# A nanobody against the Rof antiterminator

The target is Rof, a bacterial transcriptional antiterminator: MKSDYVPIACLLHEQFEYAVLKRAWLELVWRDEMGLELHGKVRPTDVYTQAGAEYLQGVTESDERVKIRLDLIGEARWGDSGEAFEGWDRPACRKPDSQD

The starting binder is a nanobody: QVQLVESGGGLVQPGGSLRLSCAASGSISSNSVRGWYRQAPGKQRELVAHISREGSTYYADSVKGRFTISRDNAKNTVYLQMNSLKPEDTAVYYCNEGQQWRRGSLPVIKWNEDSWGQGTQVTVSS

Predicted starting complex, target first:
Amino acid sequence: MKSDYVPIACLLHEQFEYAVLKRAWLELVWRDEMGLELHGKVRPTDVYTQAGAEYLQGVTESDERVKIRLDLIGEARWGDSGEAFEGWDRPACRKPDSQD
Amino acid sequence: QVQLVESGGGLVQPGGSLRLSCAASGSISSNSVRGWYRQAPGKQRELVAHISREGSTYYADSVKGRFTISRDNAKNTVYLQMNSLKPEDTAVYYCNEGQQWRRGSLPVIKWNEDSWGQGTQVTVSS
């Protein structure tokens, strides 16, 4: 378990999982592990837990693979509607069997 | 080396306006981006807006339509015009200077993580 990972709100987690199911494009703002800020469209392919942190796996419009820690995503919106995700200040989601 | 001076914070009533300024001294790079972050007590620092040297802008969803970022290159100064202020806008606002490039299709920004200053306090309360 990474000591600095902060679980995200339940509603946010559900929206990322739904995006995977629908093969939706998202407009995201996030940071990588080196602290660089990235902006872009990402189509999520998986949401999973690894070593106590939760990740979004996806592809960019240039077919580049990305792995994004969920707690480092600062903004997300649906690519088709432009609507923002909701739930940024809601309680964290705790799944009964989330360890890999 | 770029030195940044933040100003313009204060106490305003809901619905009021403030204009923040971020003046820079020294040379700015051709791929410069300057932006505002804010941090409320007990919350993580969050992006508010940024502007490139050429004038391309980005706004966080929470401030779109209410805040306007602008840049005066002759004065090396970036402004954040904040209208229709709400209590949730209460925070310390920090200016930063970064470099922007592309990695594949993605814009990438490296902010100067060692240069966050004291910021300027914005308080919105009745």

The site lies mostly on Rof's strands, taking in Val29, Trp30, Leu36 to Gly40, Thr60, Glu64, Glu75 and Arg77, with loop residues Glu61, Ser62 and Ala84. The nanobody meets it through CDR3, CDR2 and some framework residues. Numbering is sequential along each chain and follows no antibody scheme.

All structures and changes in binding here are computed, not measured. Each variant makes one change to the incumbent, the best design so far, and is compared with it.

## CDR3 and CDR2

Upon changing the binder's tryptophan 111 to tyrosine, the complex is predicted to form far less readily. In the incumbent, this CDR3 tryptophan lies against Rof's Glu37 and hydrogen bonds to it. The variant cannot be placed reliably on Rof, so its contacts are unknown. Tyrosine's smaller ring and differently positioned donor may be unable to do both jobs.

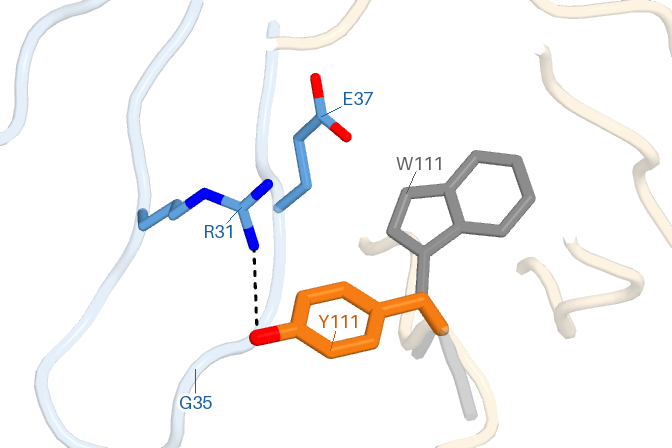
Tryptophan 111 to tyrosine near Rof's Arg31, Gly35 and Glu37, with the old side chain gray, the new one orange and target residues blue. In every panel, a dashed line is a polar contact in that particular model; the text follows the consensus of the predictions, so the two can differ.

Changing arginine 53 to phenylalanine makes the binder no better or worse in predicted binding. Neither side chain at this CDR2 position keeps a steady contact with Rof, which probably explains why exchanging a charge for a ring matters so little. The incumbent stays.

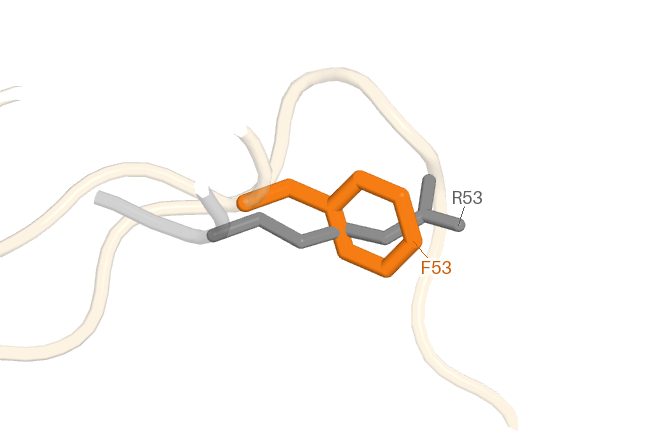
Arginine 53 to phenylalanine, with no target residue close enough to be drawn.

If arginine 103 is changed to glutamate, the binder is expected to hold Rof far less strongly. This CDR3 arginine forms a salt bridge with Rof's Asp32, and the variant finds no dependable binding mode. Reversing the charge plausibly turns attraction into repulsion.

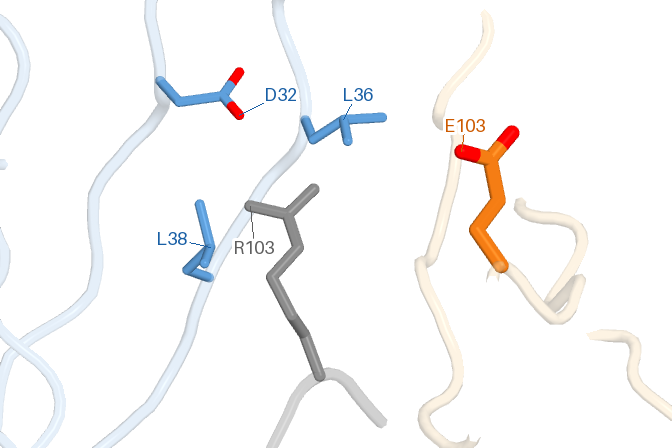
Arginine 103 to glutamate, laid onto the incumbent's pose near Rof's Asp32, Leu36 and Leu38.

With tyrosine 58 changed to asparagine, the modelled complex forms much less readily. The ring of this CDR2 tyrosine rests on Rof's Val29 and His39, and the residue also hydrogen bonds to Glu75. The variant's placement is uncertain. Asparagine can make hydrogen bonds, but it probably lacks the reach and flat surface to replace the ring.

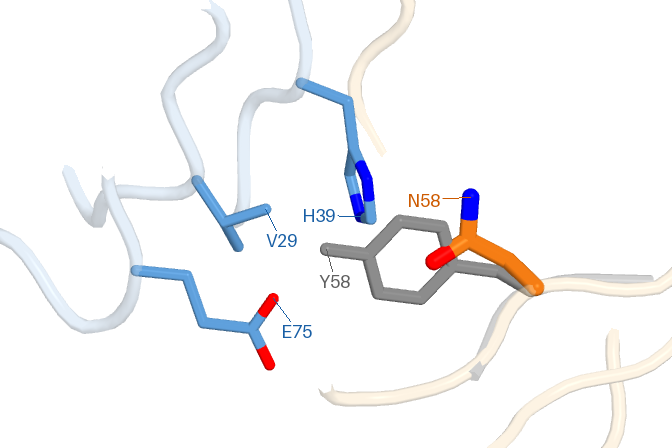
Tyrosine 58 to asparagine, laid onto the incumbent's pose near Rof's Val29, His39 and Glu75.

## Along the CDR3 loop

Changing leucine 106 to phenylalanine makes predicted binding far worse. The binder's leucine nestles against Rof's Trp30, Leu38 and Thr60, whereas the variant has no trustworthy pose. Both side chains are hydrophobic, so the likely difficulty is shape: a rigid ring may not fit where a branched chain does.

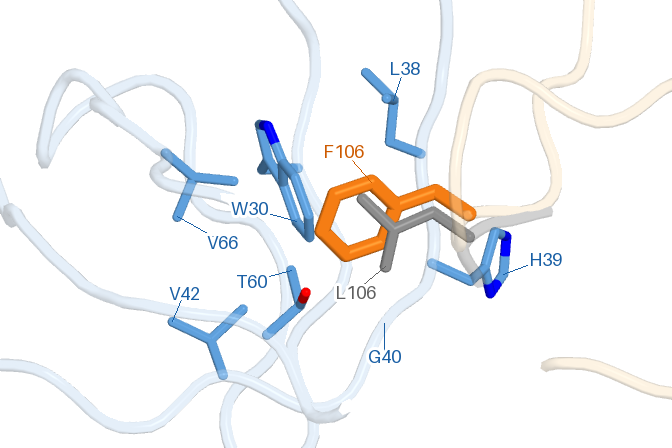
Leucine 106 to phenylalanine among Rof's Trp30, Leu38, Gly40 and Thr60.

If valine 108 becomes arginine, the binder is predicted to bind much less strongly. This valine lies against Rof's Leu36 and Leu38, a nonpolar surface. No reliable complex emerges with arginine, perhaps because its charge would lose water there without gaining a partner.

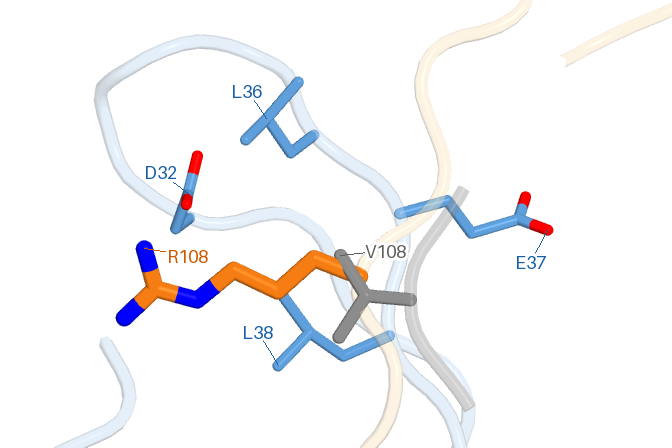
Valine 108 to arginine beside Rof's Asp32, Leu36, Glu37 and Leu38.

Upon changing serine 105 to methionine, the computed complex forms far less readily. The binder's serine only brushes Rof's Thr60, Ser62 and Glu64, and the variant cannot be positioned with confidence. Such light contacts do not explain so large a loss, though a longer, nonpolar side chain might crowd this polar corner.

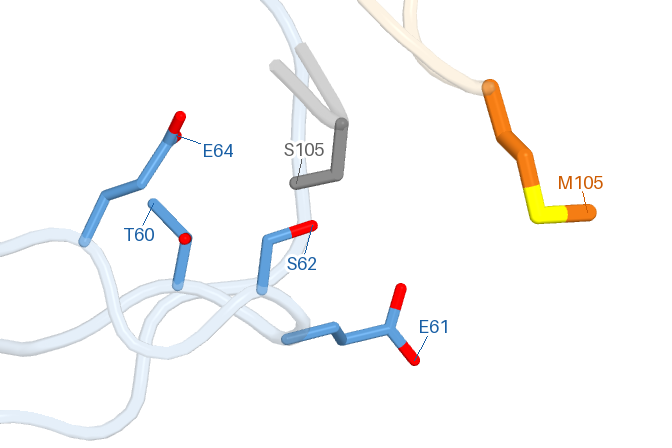
Serine 105 to methionine, laid onto the incumbent's pose near Rof's Thr60, Glu61, Ser62 and Glu64.

Changing glutamate 113 to glycine gives a much poorer predicted binder. This glutamate, late in CDR3, makes a salt bridge with Rof's Arg31, and the variant has no well-defined pose. Glycine removes the charge and also frees the backbone, and either could be responsible.

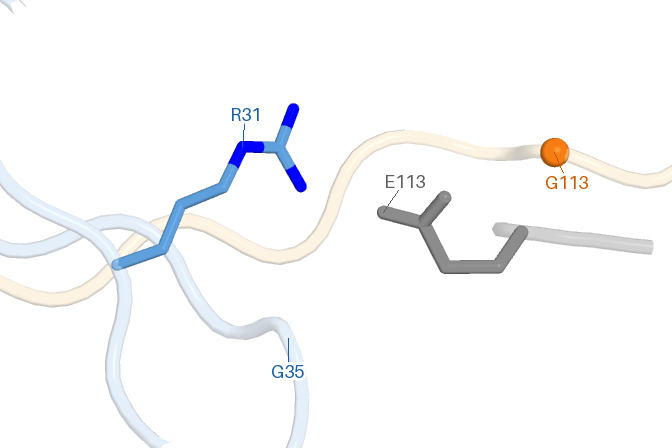
Glutamate 113 to glycine near Rof's Arg31 and Gly35.

## The Val29 and Leu38 patches

If tyrosine 58 is changed to proline, the binder is expected to bind far less strongly. Proline offers neither a broad face for Rof's Val29 and His39 nor a hydroxyl for Glu75, and it may distort the binder's backbone too. The variant does not settle convincingly on Rof, so these explanations cannot be separated.

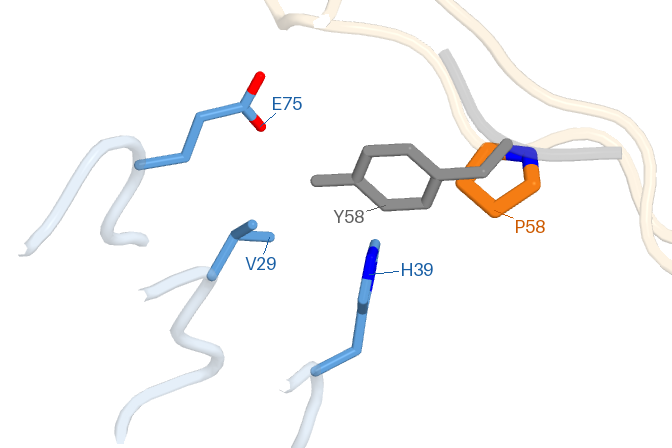
Tyrosine 58 to proline, laid onto the incumbent's pose near Rof's Val29, His39 and Glu75.

With leucine 106 changed to arginine, the complex is predicted to form much less readily. No credible arrangement replaces the leucine's packing against Rof's Trp30, Leu38 and Thr60. Arginine is long and charged, and probably suits this largely nonpolar patch in neither respect.

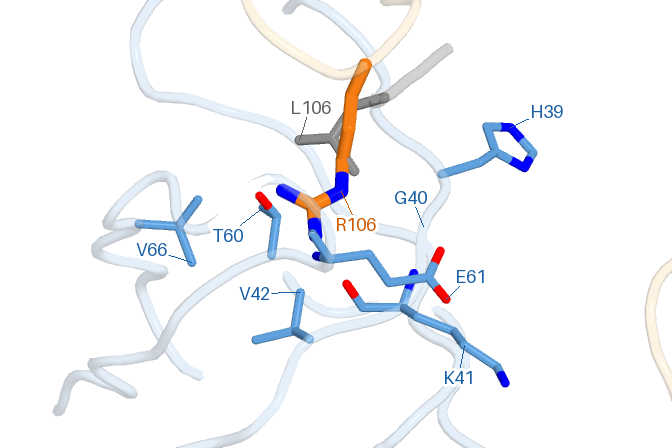
Leucine 106 to arginine, laid onto the incumbent's pose near Rof's His39, Gly40, Lys41, Thr60 and Glu61.

Changing leucine 106 to serine makes modelled binding far worse, again with no reliable pose. Serine is unlikely to crowd anything, so avoiding a clash seems insufficient. A small polar residue would leave Rof's Trp30 and Leu38 without the hydrocarbon surface that leucine supplies.

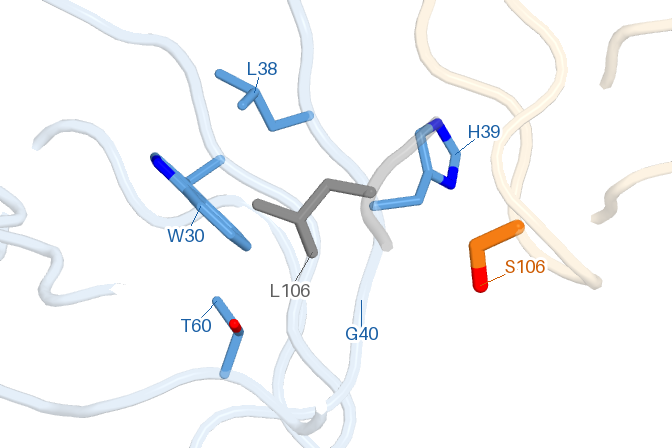
Leucine 106 to serine, laid onto the incumbent's pose near Rof's Trp30, Leu38 and Thr60.

If valine 108 becomes lysine, predicted binding is much weaker. The variant's position on Rof is unresolved, as it is with arginine. Both results suggest that the surface of Rof's Leu36 and Leu38 rejects a long, positively charged side chain, though they cannot tell length from charge.

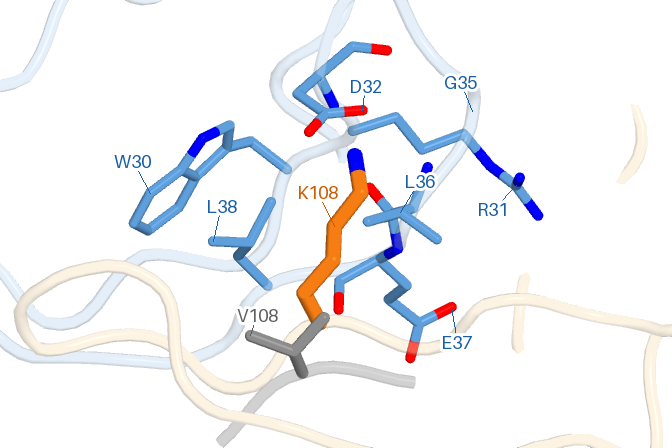
Valine 108 to lysine, laid onto the incumbent's pose near Rof's Asp32, Leu36 and Leu38.

Upon changing leucine 106 to isoleucine, the complex is predicted to form about as readily. Isoleucine meets the same Rof residues as leucine: Trp30, Leu38 and Thr60. Set beside phenylalanine, arginine and serine, this suggests that the position needs a medium-sized aliphatic side chain, with some freedom in where it branches. With nothing gained, the incumbent keeps leucine.

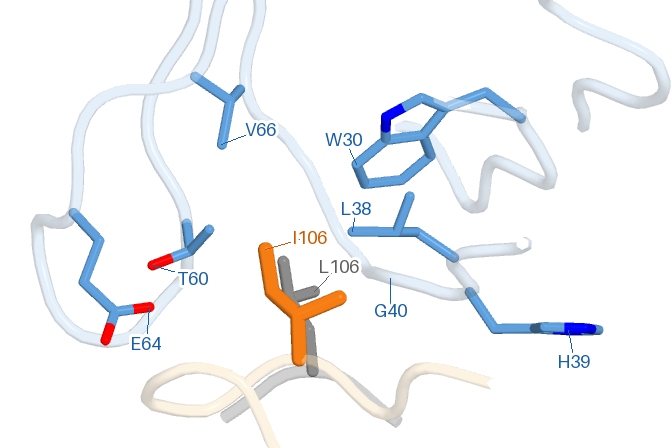
Leucine 106 to isoleucine among Rof's Trp30, Leu38 and Thr60.

Changing tyrosine 58 to arginine makes the binder far worse in predicted binding. Arginine could in principle pair with Rof's Glu75, yet the variant yields no dependable pose. Asparagine, proline and arginine all lack an aromatic ring, so the fit of that ring against Rof's Val29 and His39 may be what they cannot replace. The starting design is still the incumbent.

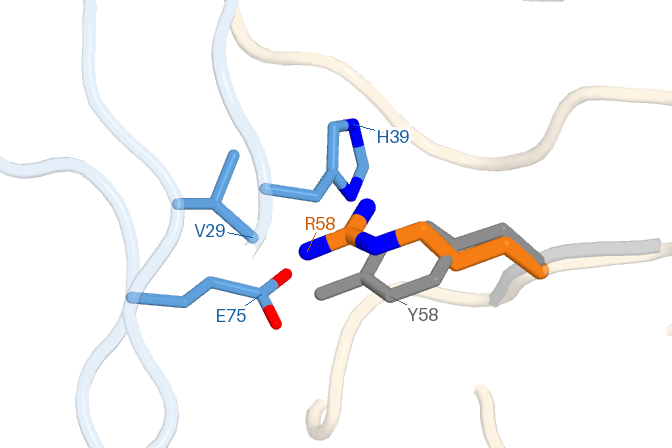
Tyrosine 58 to arginine, laid onto the incumbent's pose near Rof's Val29, His39 and Glu75.

## The strand bearing Glu37 and His39

If isoleucine 109 is changed to tyrosine, the binder is predicted to bind more strongly. The isoleucine engages Rof through a hydrogen bond between its backbone and that of Glu37. Tyrosine keeps this bond and adds packing against Glu37 and His39, while the binder's His50, in CDR2, gains a hydrogen bond to Glu37.

Side chains along a strand alternate between its faces, so Glu37 and His39 stand next to each other. A ring may cover that pair better than isoleucine can. This variant becomes the incumbent.

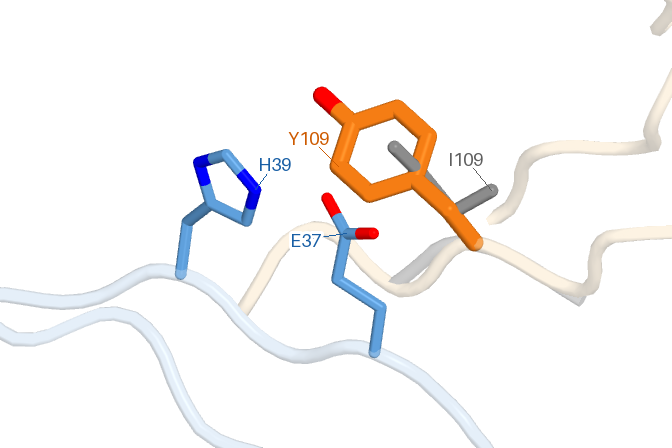
Isoleucine 109 to tyrosine beside Rof's Glu37 and His39.

Upon changing the new tyrosine 109 to lysine, the modelled complex forms far less readily. Lysine might seem a natural partner for Rof's Glu37, but the variant cannot be placed reliably. Isoleucine and tyrosine both support the backbone pairing, so the position appears to prefer a bulky, uncharged residue to a flexible, charged one. Tyrosine stays.

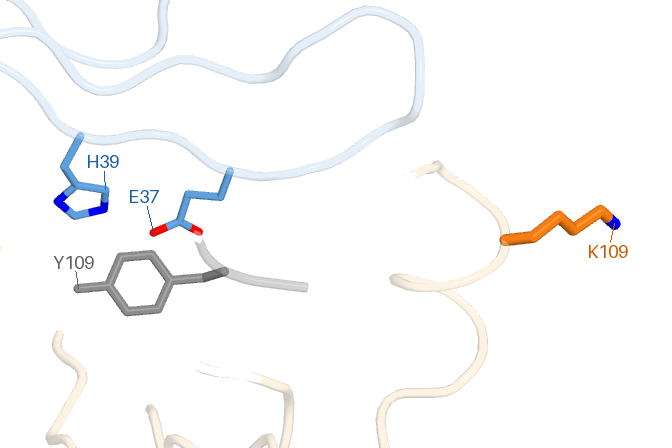
Tyrosine 109 to lysine, laid onto the incumbent's pose near Rof's Glu37 and His39.

Changing proline 107 to leucine makes predicted binding better. Leucine retains the proline's backbone hydrogen bond with Rof's His39 but gives up its packing against that residue, and several other contacts shift. The binder's Arg103 trades its salt bridge with Rof's Asp32 for one with Glu64. The binder's Ser105 loses hydrogen bonds to Rof's Glu64 and gains one to the backbone of Glu61. In the framework, Asp61 now packs against Rof's Glu75.

The leucine's own contacts do not account for the gain. Removing proline's backbone constraint may let CDR3 settle more comfortably, though no single new contact can be credited. This variant becomes the incumbent, carrying both Leu107 and Tyr109.

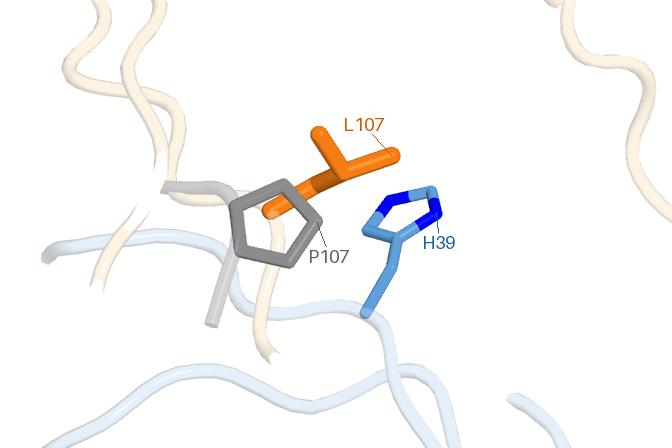
Proline 107 to leucine beside Rof's His39.

If tryptophan 111 is changed to tyrosine in this incumbent, the binder is expected to bind less strongly. The tryptophan hydrogen bonds to Rof's Glu37, whereas tyrosine makes no lasting contact with the target. The binder's framework Tyr37 also loses its hydrogen bond to Glu37. The penalty is smaller than in the starting design, but both results suggest that tryptophan's geometry suits the polar network around this glutamate. The change is not kept.

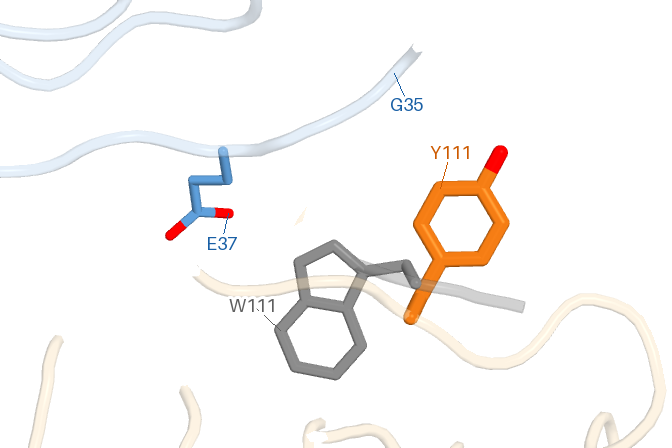
Tryptophan 111 to tyrosine near Rof's Gly35 and Glu37.

## The whole interface

The best design overall combines isoleucine 109 to tyrosine with proline 107 to leucine. It is predicted to bind far better than the starting nanobody, and its interface is modelled with confidence.

Its sequence is: QVQLVESGGGLVQPGGSLRLSCAASGSISSNSVRGWYRQAPGKQRELVAHISREGSTYYADSVKGRFTISRDNAKNTVYLQMNSLKPEDTAVYYCNEGQQWRRGSLLVYKWNEDSWGQGTQVTVSS

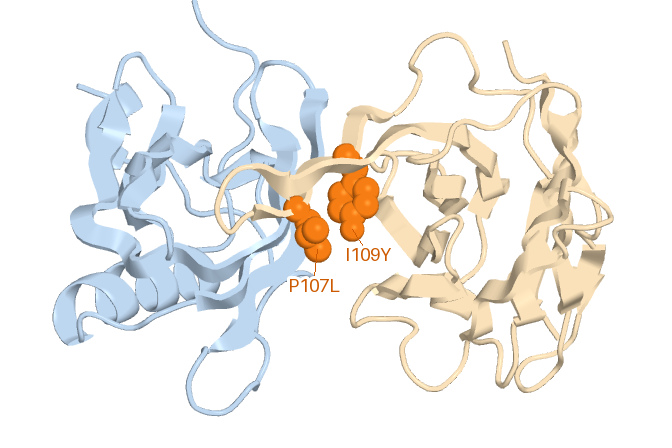
The final complex, with Rof pale blue, the binder pale orange and the side chains that differ from the start as orange spheres.

## What Rof asks of a binder

The predictions favor a CDR3 that pairs its backbone with Rof's strand, through binder positions 107 and 109 to His39 and Glu37. Leucine is preferred to proline at 107. At 109 tyrosine does best, covering both Rof residues, and lysine is to be avoided. Rof's Glu37 also takes hydrogen bonds from the binder's Tyr37, His50 and Trp111, and tyrosine is a poor substitute for that tryptophan.

On the nonpolar side, the predictions favor leucine or isoleucine at binder position 106, against Rof's Trp30 and Thr60, over phenylalanine, arginine or serine. Position 108 does better with valine against Leu36 and Leu38 than with a long basic residue. In CDR2, Tyr58 is worth keeping for its fit to Rof's Val29, His39 and Glu75, while position 53 accepts arginine or phenylalanine alike.

Around the rim, the predictions favor the binder's Arg103 facing an acidic partner, and a small polar Ser105, which in the final design hydrogen bonds to Rof's Glu61 and Ser62. Glu113 is preferred to glycine in the starting design, although its salt bridge is not among the final contacts. Above all, they argue against trading a well-fitted ring or aliphatic side chain at this interface for a positive charge, even when an acidic Rof residue lies nearby.